The target was a LacI regulatory protein from Betaproteobacteria, possibly a single domain of it.

Target sequence: MTISEPRWLVLLRAEAGRTSIQAVATRIGYSRTGVSLVLAGKYPGKTDRIAKAALQALEEAVDCPYLGQPLAGHECRANAMAKTPTHNPMKLSLWRACQQCIHNPKFGGSNA

Starting binder sequence: SRERLEQFFEEQFERAMDRLIEELSSEEDVEEFRRRYQQVAEEVRETFERYLRRVLGTPEEELRELKKDLEDFTDAAFEVYLEEFRERRRR

In silico complex, binder last:
Amino acid sequence: MTISEPRWLVLLRAEAGRTSIQAVATRIGYSRTGVSLVLAGKYPGKTDRIAKAALQALEEAVDCPYLGQPLAGHECRANAMAKTPTHNPMKLSLWRACQQCIHNPKFGGSNA
Amino acid sequence: SRERLEQFFEEQFERAMDRLIEELSSEEDVEEFRRRYQQVAEEVRETFERYLRRVLGTPEEELRELKKDLEDFTDAAFEVYLEEFRERRRR
């Protein structure tokens, strides 16, 4: 069993270490204080938006084979991990393709 | 959105704290820093709440929830800013 942080936090911590908390905060559009609290595990609010911002800014793009175009990693993960979208045929077709795609996080991709 | 408002507050508070730490660089007492920190945190929260109410017309229930979140943020941030203050004092 491995104890691990979510992907977005791993990326955020790595970039903060490579540059600085101020630099990564500016890059993802957050305050250095908010980023510092997140890295310390003390941020009192929801982290959903900072997680999306970190993935968007720090994760490499994924070439989506079904759509034939690049996607941000967080968009790829959202598509692959969505609930089955039975009310939208086009989303369902994409979702089905994602269930067999090597970029799906369930196959060990970096988009988790 | 609410999270964008929180993000904006955090940026304004950070600027206020940068000014405070610059003003206090030659005064070193942790208890004095705590007192001034609490004053600044209260002033920035009150100014921001007034802006939300008077300019954006934010409903009172949303203001109440946001106020609690902002208080939680400034409470949690104290140690971050205390460490920045101490680092500045180390020459």
């Amino acid at each position: 069993m491995t104890i691990s942080e979510p992907r977005w936090l791993v990326l955020l911590r790595a970039e903060a270490g490579r540059t600085s908390i101020q630099a990564v905060a500016t890059r993802i559009g957050y305050s250095r204080t908010g980023v510092s609290l997140v890295l310390a595990g003390k941020y009192p609010g929801k982290t959903d938006r900072i997680a999306k911002a970190a993935l968007q800014a720090l994760e490499e793009a994924v070439d989506c084979p079904y759509l034939g175009q690049p996607l941000a990693g967080h968009e790829c993960r959202a598509n692959a991990m969505a609930k089955t979208p039975t009310h939208n045929p086009m989303k369902l077709s994409l979702w089905r393709a994602c269930q067999q795609c090597i970029h799906n996080p369930k196959f060990g991709g970096s988009n988790a | 959105s609410r999270e964008r408002l929180e993000q904006f507050f955090e940026e304004q508070f950070e600027r206020a704290m940068d000014r405070l730490i610059e003003e206090l660089s030659s005064e070193e007492d942790v208890e004095e820093f705590r007192r001034r920190y609490q004053q600044v945190a209260e002033e920035v929260r009150e100014t921001f709440e007034r802006y939300l109410r008077r300019v954006l017309g934010t409903p009172e229930e949303e203001l109440r929830e946001l106020k609690k979140d902002l208080e939680d943020f400034t409470d949690a941030a104290f140690e971050v800013y205390l460490e920045e203050f101490r680092e500045r004092r180390r020459r």

All structures and binding changes described here were computed, and none was measured.

## Variant 1: position 11

E11L, in the binder's first helix, ranked better than the starting design and became the incumbent. The glutamate had made no lasting contact, whereas leucine lay against the target's Y30 and S31, probably burying some surface. Elsewhere, binder V80 reached target T33, while binder E14 lost a hydrogen bond to it.

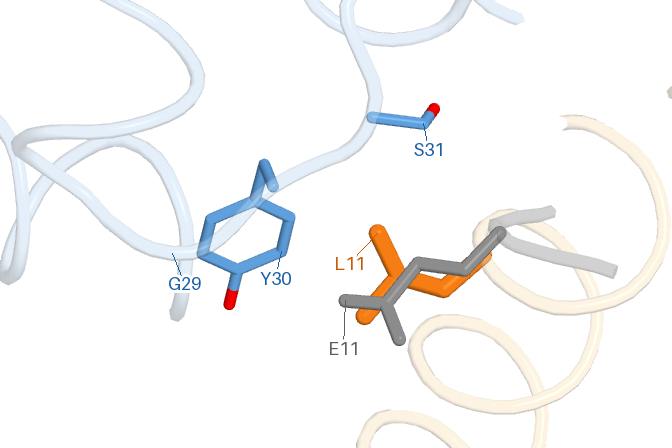
E11L beside target G29, Y30 and S31, with the old side chain gray, the new one orange and target residues blue. In every panel, a dashed line is a polar contact in that particular model; a bond that most other predictions lack is treated as absent in the text.

## Variant 2: position 84

E84D, in the third helix, was computed to be unfavorable and was dropped. Aspartate kept the salt bridge to target R32 but no longer packed against it, probably for lack of reach. Binder D18 also lost its bridge to that arginine.

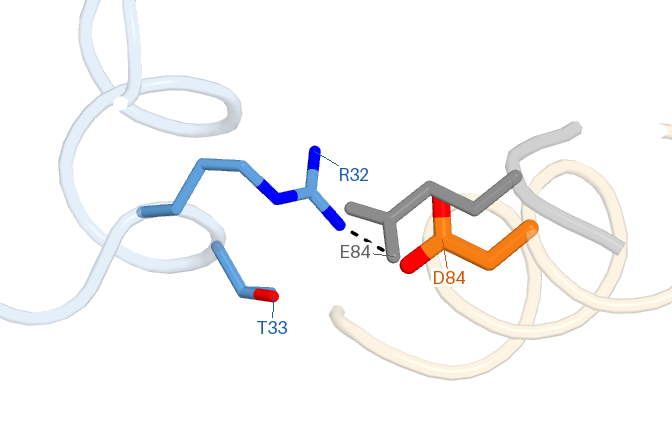
E84D with target R32 and T33.

## Variant 3: position 79

E79Q ranked level with the incumbent, which stayed. Neutralizing this third-helix glutamate removed a salt bridge to target K42, suggesting that the pair contributed little.

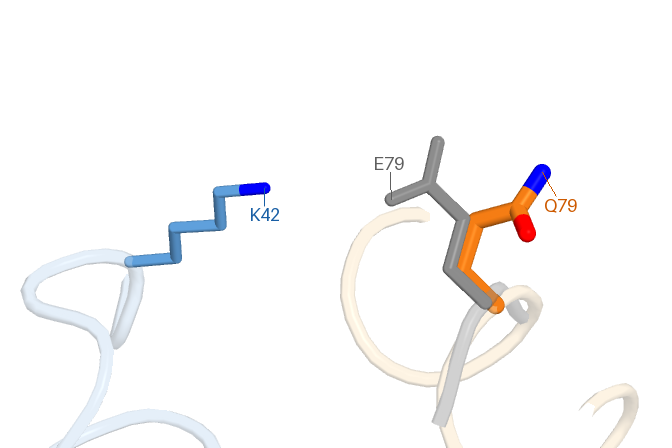
E79Q with target K42.

## Variant 4: position 77

A77I was predicted to impair binding severely and was discarded. The alanine, on the third helix, had only grazed target T33 and L37, and with isoleucine the complex could not be modelled reliably. That light contact probably marked a gap too narrow for a bulky, branched side chain.

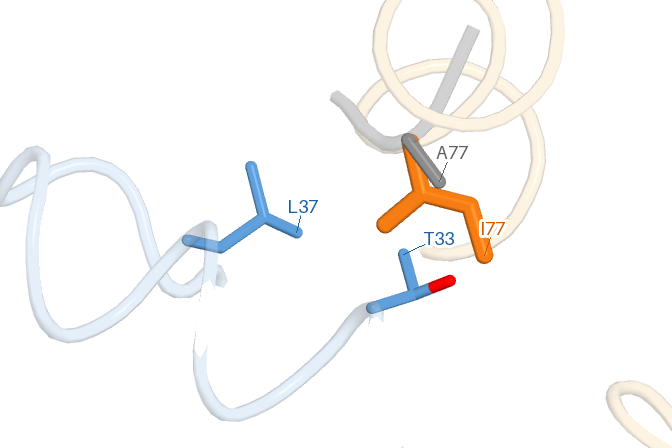
A77I with target T33 and L37.

## Variant 5: positions 11, 14 and 81

L11Y, E14S and Y81R together ranked far worse and were rejected. In the incumbent, L11 had rested on target Y30 and S31, E14 had engaged R32 through both charge and a backbone hydrogen bond, and Y81 had hydrogen-bonded to T33. No dependable binding geometry emerged, and no single mutation could be blamed.

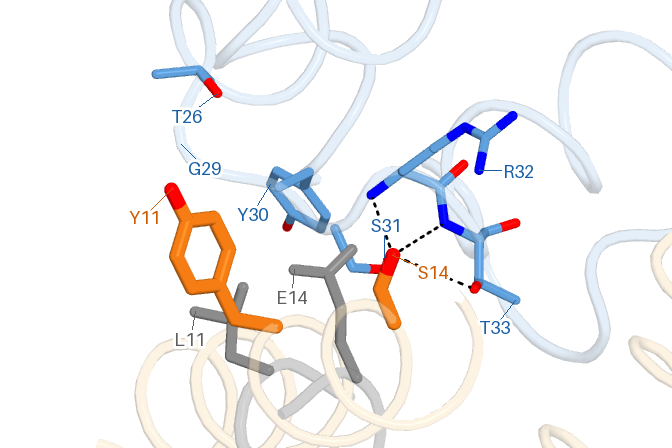
E14S and L11Y with target T26, G29, Y30, S31, R32 and T33.

## Variant 6: positions 14, 80 and 81

The combination of E14L, V80K and Y81W was expected to reduce affinity sharply and was not kept. The binder's placement became uncertain. Leucine could not reproduce the polar bonds of E14 to target R32, and lysine put a charge where V80 had packed against T33, S36 and L37. Either might have been costly.

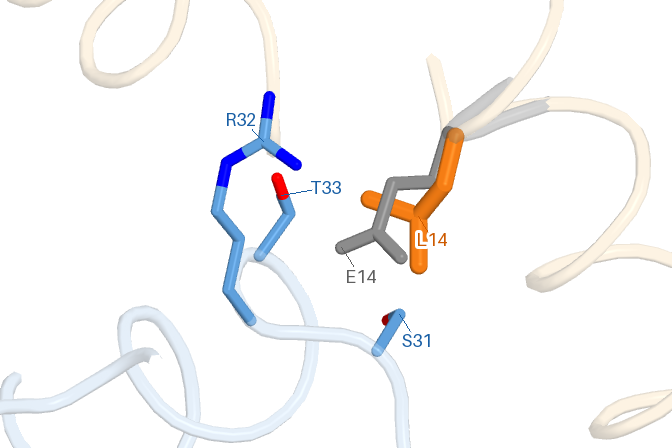
E14L, with the variant laid onto the earlier design's pose, beside target S31, R32 and T33.

## Variant 7: positions 10, 11 and 84

E10H, L11S and E84M were computed to be strongly unfavorable and were set aside. Histidine only brushed target S31 and Y43, to which E10 had hydrogen-bonded. Serine lost the leucine's packing, and methionine could not form a salt bridge with R32. Binder Q7 also lost its bond to the target's G29 backbone, so the losses spanned both contacting helices.

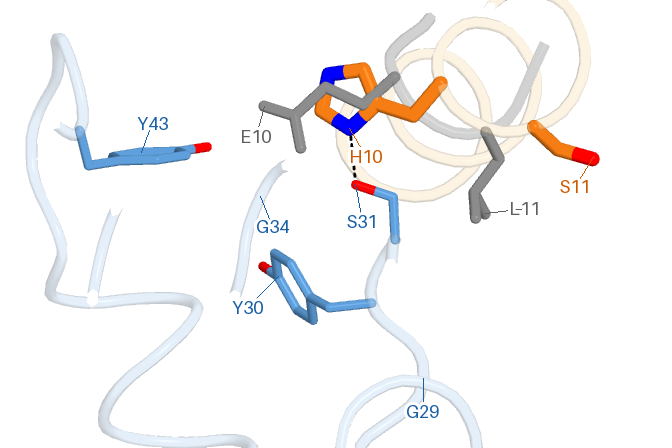
E10H and L11S with target G29, Y30, S31, G34 and Y43.

## Variant 8: position 11

L11I ranked worse, so leucine stayed. Isoleucine still touched target S31 but missed Y30. Since the two are isomers, shape probably mattered here as well as hydrophobicity.

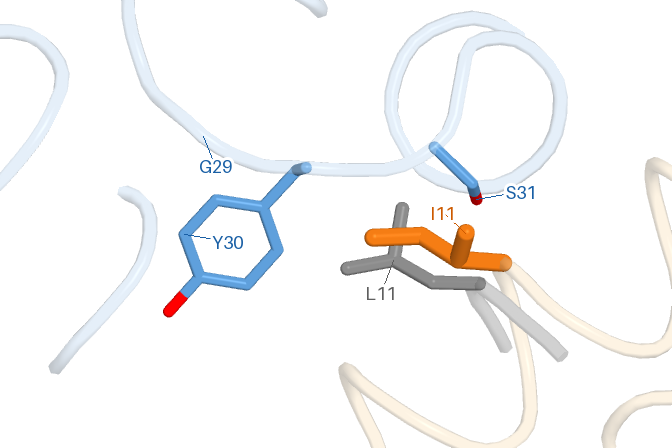
L11I with target G29, Y30 and S31.

## Variant 9: position 11

L11R was predicted to impair binding greatly and was discarded. Arginine gave up the packing on target Y30 and S31 and merely skimmed G29, while binder E10 stopped packing on Y43. Like the original glutamate, this charged residue seemed a poor substitute for leucine.

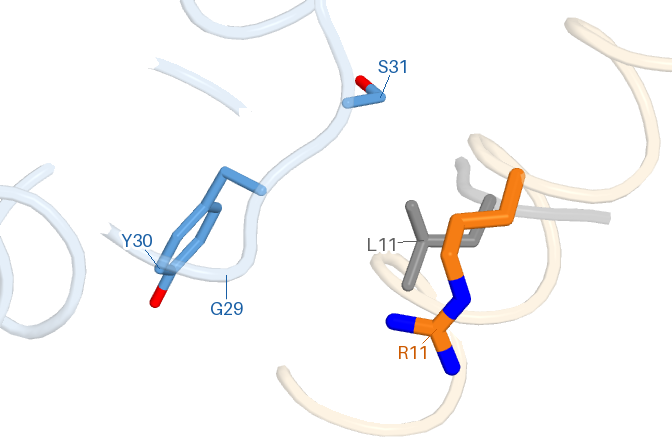
L11R with target G29, Y30 and S31.

## Variant 10: positions 3, 4 and 18

E3D, R4Q and D18N, all in the first helix, ranked far worse and were dropped. D3 and Q4 both lay against target R49, and the repulsion between it and binder R4 was gone. However, N18 made no lasting contact, and the salt bridges from positions 18 and 14 to target R32 both disappeared. That loss was the likelier cause, though it was not isolated.

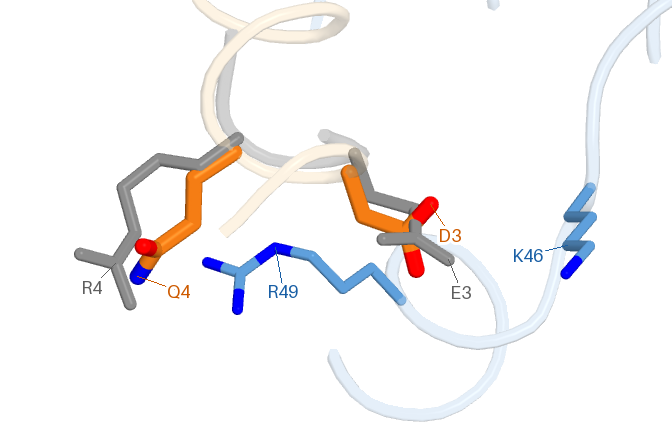
E3D and R4Q with target K46 and R49.

## Variant 11: position 84

E84K was expected to reduce affinity substantially and was rejected. Lysine did not engage target R32, and binder E14 and D18 lost their salt bridges to it as well. E14 gained hydrogen bonds to target T33, while binder F73 slipped off that residue. Reversing one charge apparently disrupted the whole acidic cluster around the arginine.

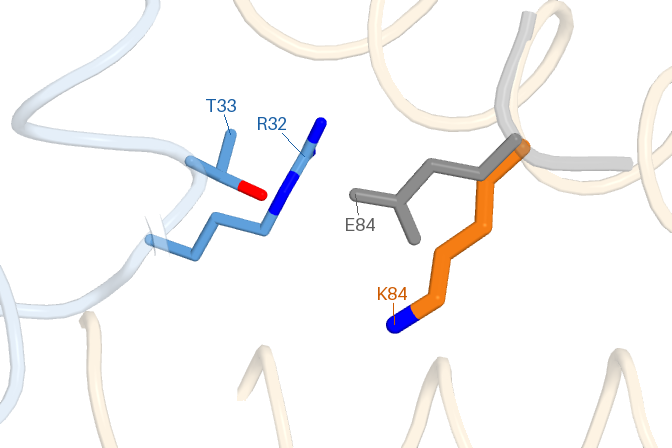
E84K with target R32 and T33.

## Variant 12: positions 14, 81 and 84

E14W, Y81R and E84Q were computed to be highly unfavorable, and the incumbent remained. No trustworthy complex was obtained. The mutations removed acidic partners of target R32 and replaced the tyrosine on T33 with a positive charge, plausibly making this face inhospitable to the arginine.

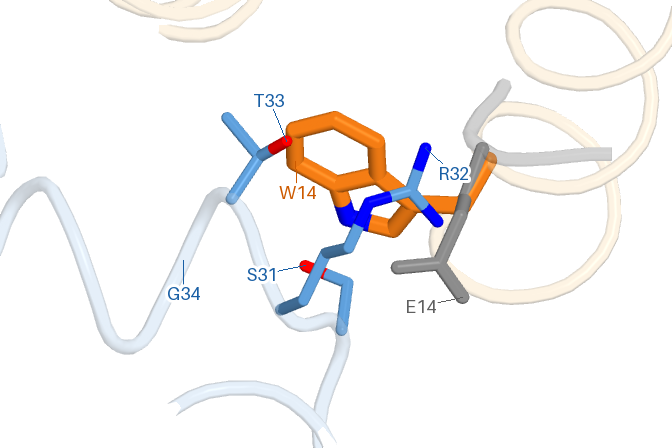
E14W, with the variant laid onto the earlier design's pose, beside target S31, R32, T33 and G34.

## Variant 13: positions 7, 73 and 81

Q7Y, F73Y and Y81T ranked worse and were not retained. Y7 traded the glutamine's bond to the target's G29 backbone for one to K46 and spread over Y30, Y43 and R49. The Y73 hydroxyl bonded to target S31 and the G34 backbone, while binder E10 lost its own bond to S31. T81 scarcely reached T33. The new contacts apparently did not repay those lost.

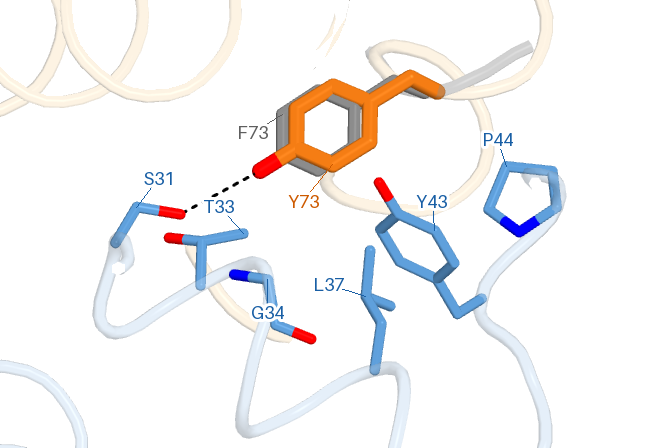
F73Y with target S31, T33, G34, L37, Y43 and P44.

## Variant 14: positions 3, 72 and 80

E3Y, D72M and V80L were predicted to impair binding and were dropped. Y3 and M72 kept their predecessors' packing on target R49 and P44, respectively, and L80 held S36 and L37 but missed T33. These modest changes did not clearly explain the outcome.

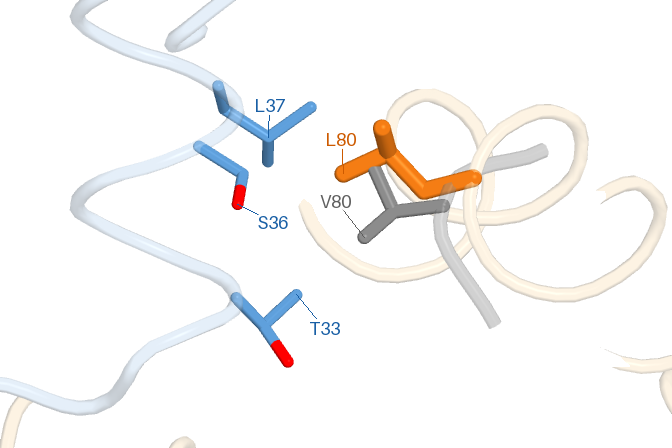
V80L with target T33, S36 and L37.

## Variant 15: positions 10, 18 and 80

E10D, D18E and V80A ranked far worse and were discarded. The shorter D10 lay on target Y30 and S31 without the hydrogen bonds to S31 and Y43. The longer E18 lost R32, and alanine gave up most of the valine's packing. Binder E6 gained a salt bridge to target R49, evidently without compensating. Both acid swaps preserved charge, suggesting that reach also mattered.

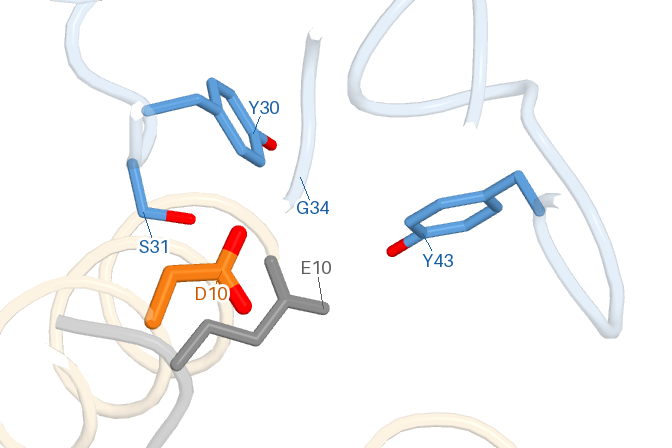
E10D with target Y30, S31, G34 and Y43.

## Variant 16: positions 12, 14 and 72

Q12E, E14D and D72N were expected to enhance affinity, and this variant became the incumbent. Position 12 stayed clear of the target, and N72 rested on P44 as aspartate had. D14 gave up the salt bridge to target R32 but hydrogen-bonded to the backbones of R32 and T33 and to the T33 side chain. A short carboxylate suits the exposed amides at the start of a helix, so such capping might explain the gain, although E14D was never tested alone. Binder Y81 also gained a hydrogen bond to R32, while E84 lost its bridge and V80 some packing.

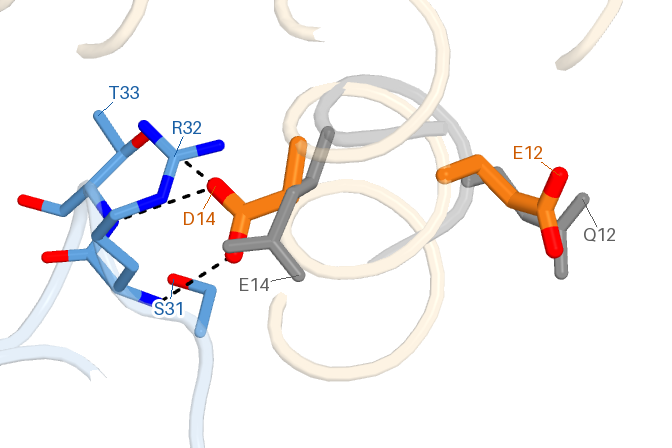
E14D and Q12E with target S31, R32 and T33.

## Variant 17: positions 4, 11 and 73

R4Q, L11T and F73M were computed to be very unfavorable against the new incumbent and were rejected. Q4 and T11 only grazed target R49 and S31, respectively. F73 had nestled among target T33, G34, L37 and Y43, whereas methionine touched only P44, and binder N72 and A76 also lost packing. Removing the aromatic ring was a plausible, though unisolated, cause.

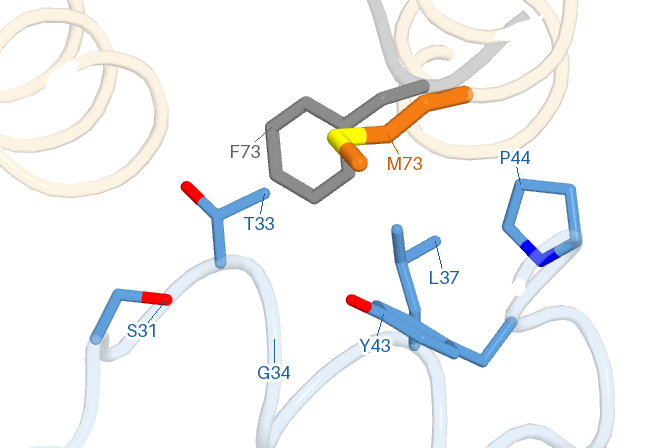
F73M with target S31, T33, G34, L37, Y43 and P44.

## Variant 18: positions 40, 67 and 81

V40T, K67R and Y81W left the ranking essentially unchanged and were not adopted. Positions 40 and 67, in the second and third helices, made no stable target contact before or after. Tryptophan kept a hydrogen bond to target T33 and packed against R32 instead of bonding to it, while binder V80 gained packing on S36 and L37. Another large aromatic therefore seemed tolerable at 81.

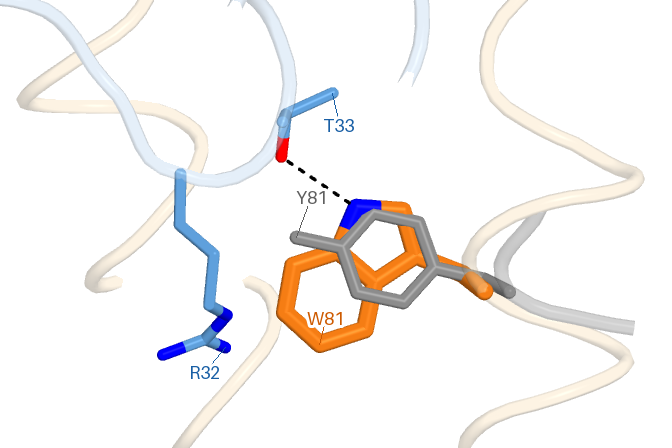
Y81W with target R32 and T33.

## What the target wanted from a binder

The best design was variant 16, which carried E11L, Q12E, E14D and D72N and ranked far better than the start, with a confidently predicted interface.

Final binder sequence: SRERLEQFFELEFDRAMDRLIEELSSEEDVEEFRRRYQQVAEEVRETFERYLRRVLGTPEEELRELKKDLENFTDAAFEVYLEEFRERRRR

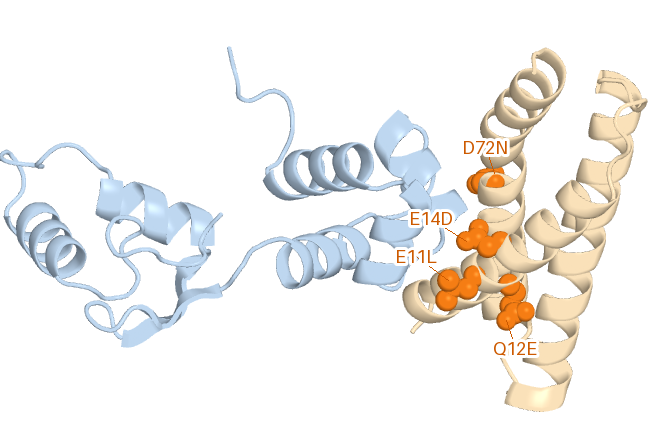
The final complex, with the target pale blue, the binder pale orange and side chains that differ from the start as orange spheres.

On the binder's first helix, the predictions favored leucine at 11 against target S31, the only gain traced to a single mutation. The best design also had glutamate at 10 bonding to target S31 and Y43, aspartate at 14 gripping the backbone of R32 and T33, and aspartate at 18 pairing with R32.

On the third helix, they favored phenylalanine at 73 against target L37 and Y43, a small residue at 77, a large hydrogen-bonding aromatic at 81 beside T33, and glutamate at 84, even though its salt bridge was absent from the final model. The evidence for 10, 14, 18, 73 and 81 came only from combined mutations.

The salt bridge to target K42 appeared dispensable, and no variant that altered the contacts with R49 came out ahead. The predictions argued against bulk at 77, isoleucine or a charge at 11, and stripping acids from, or adding positive charge to, the surface facing target R32.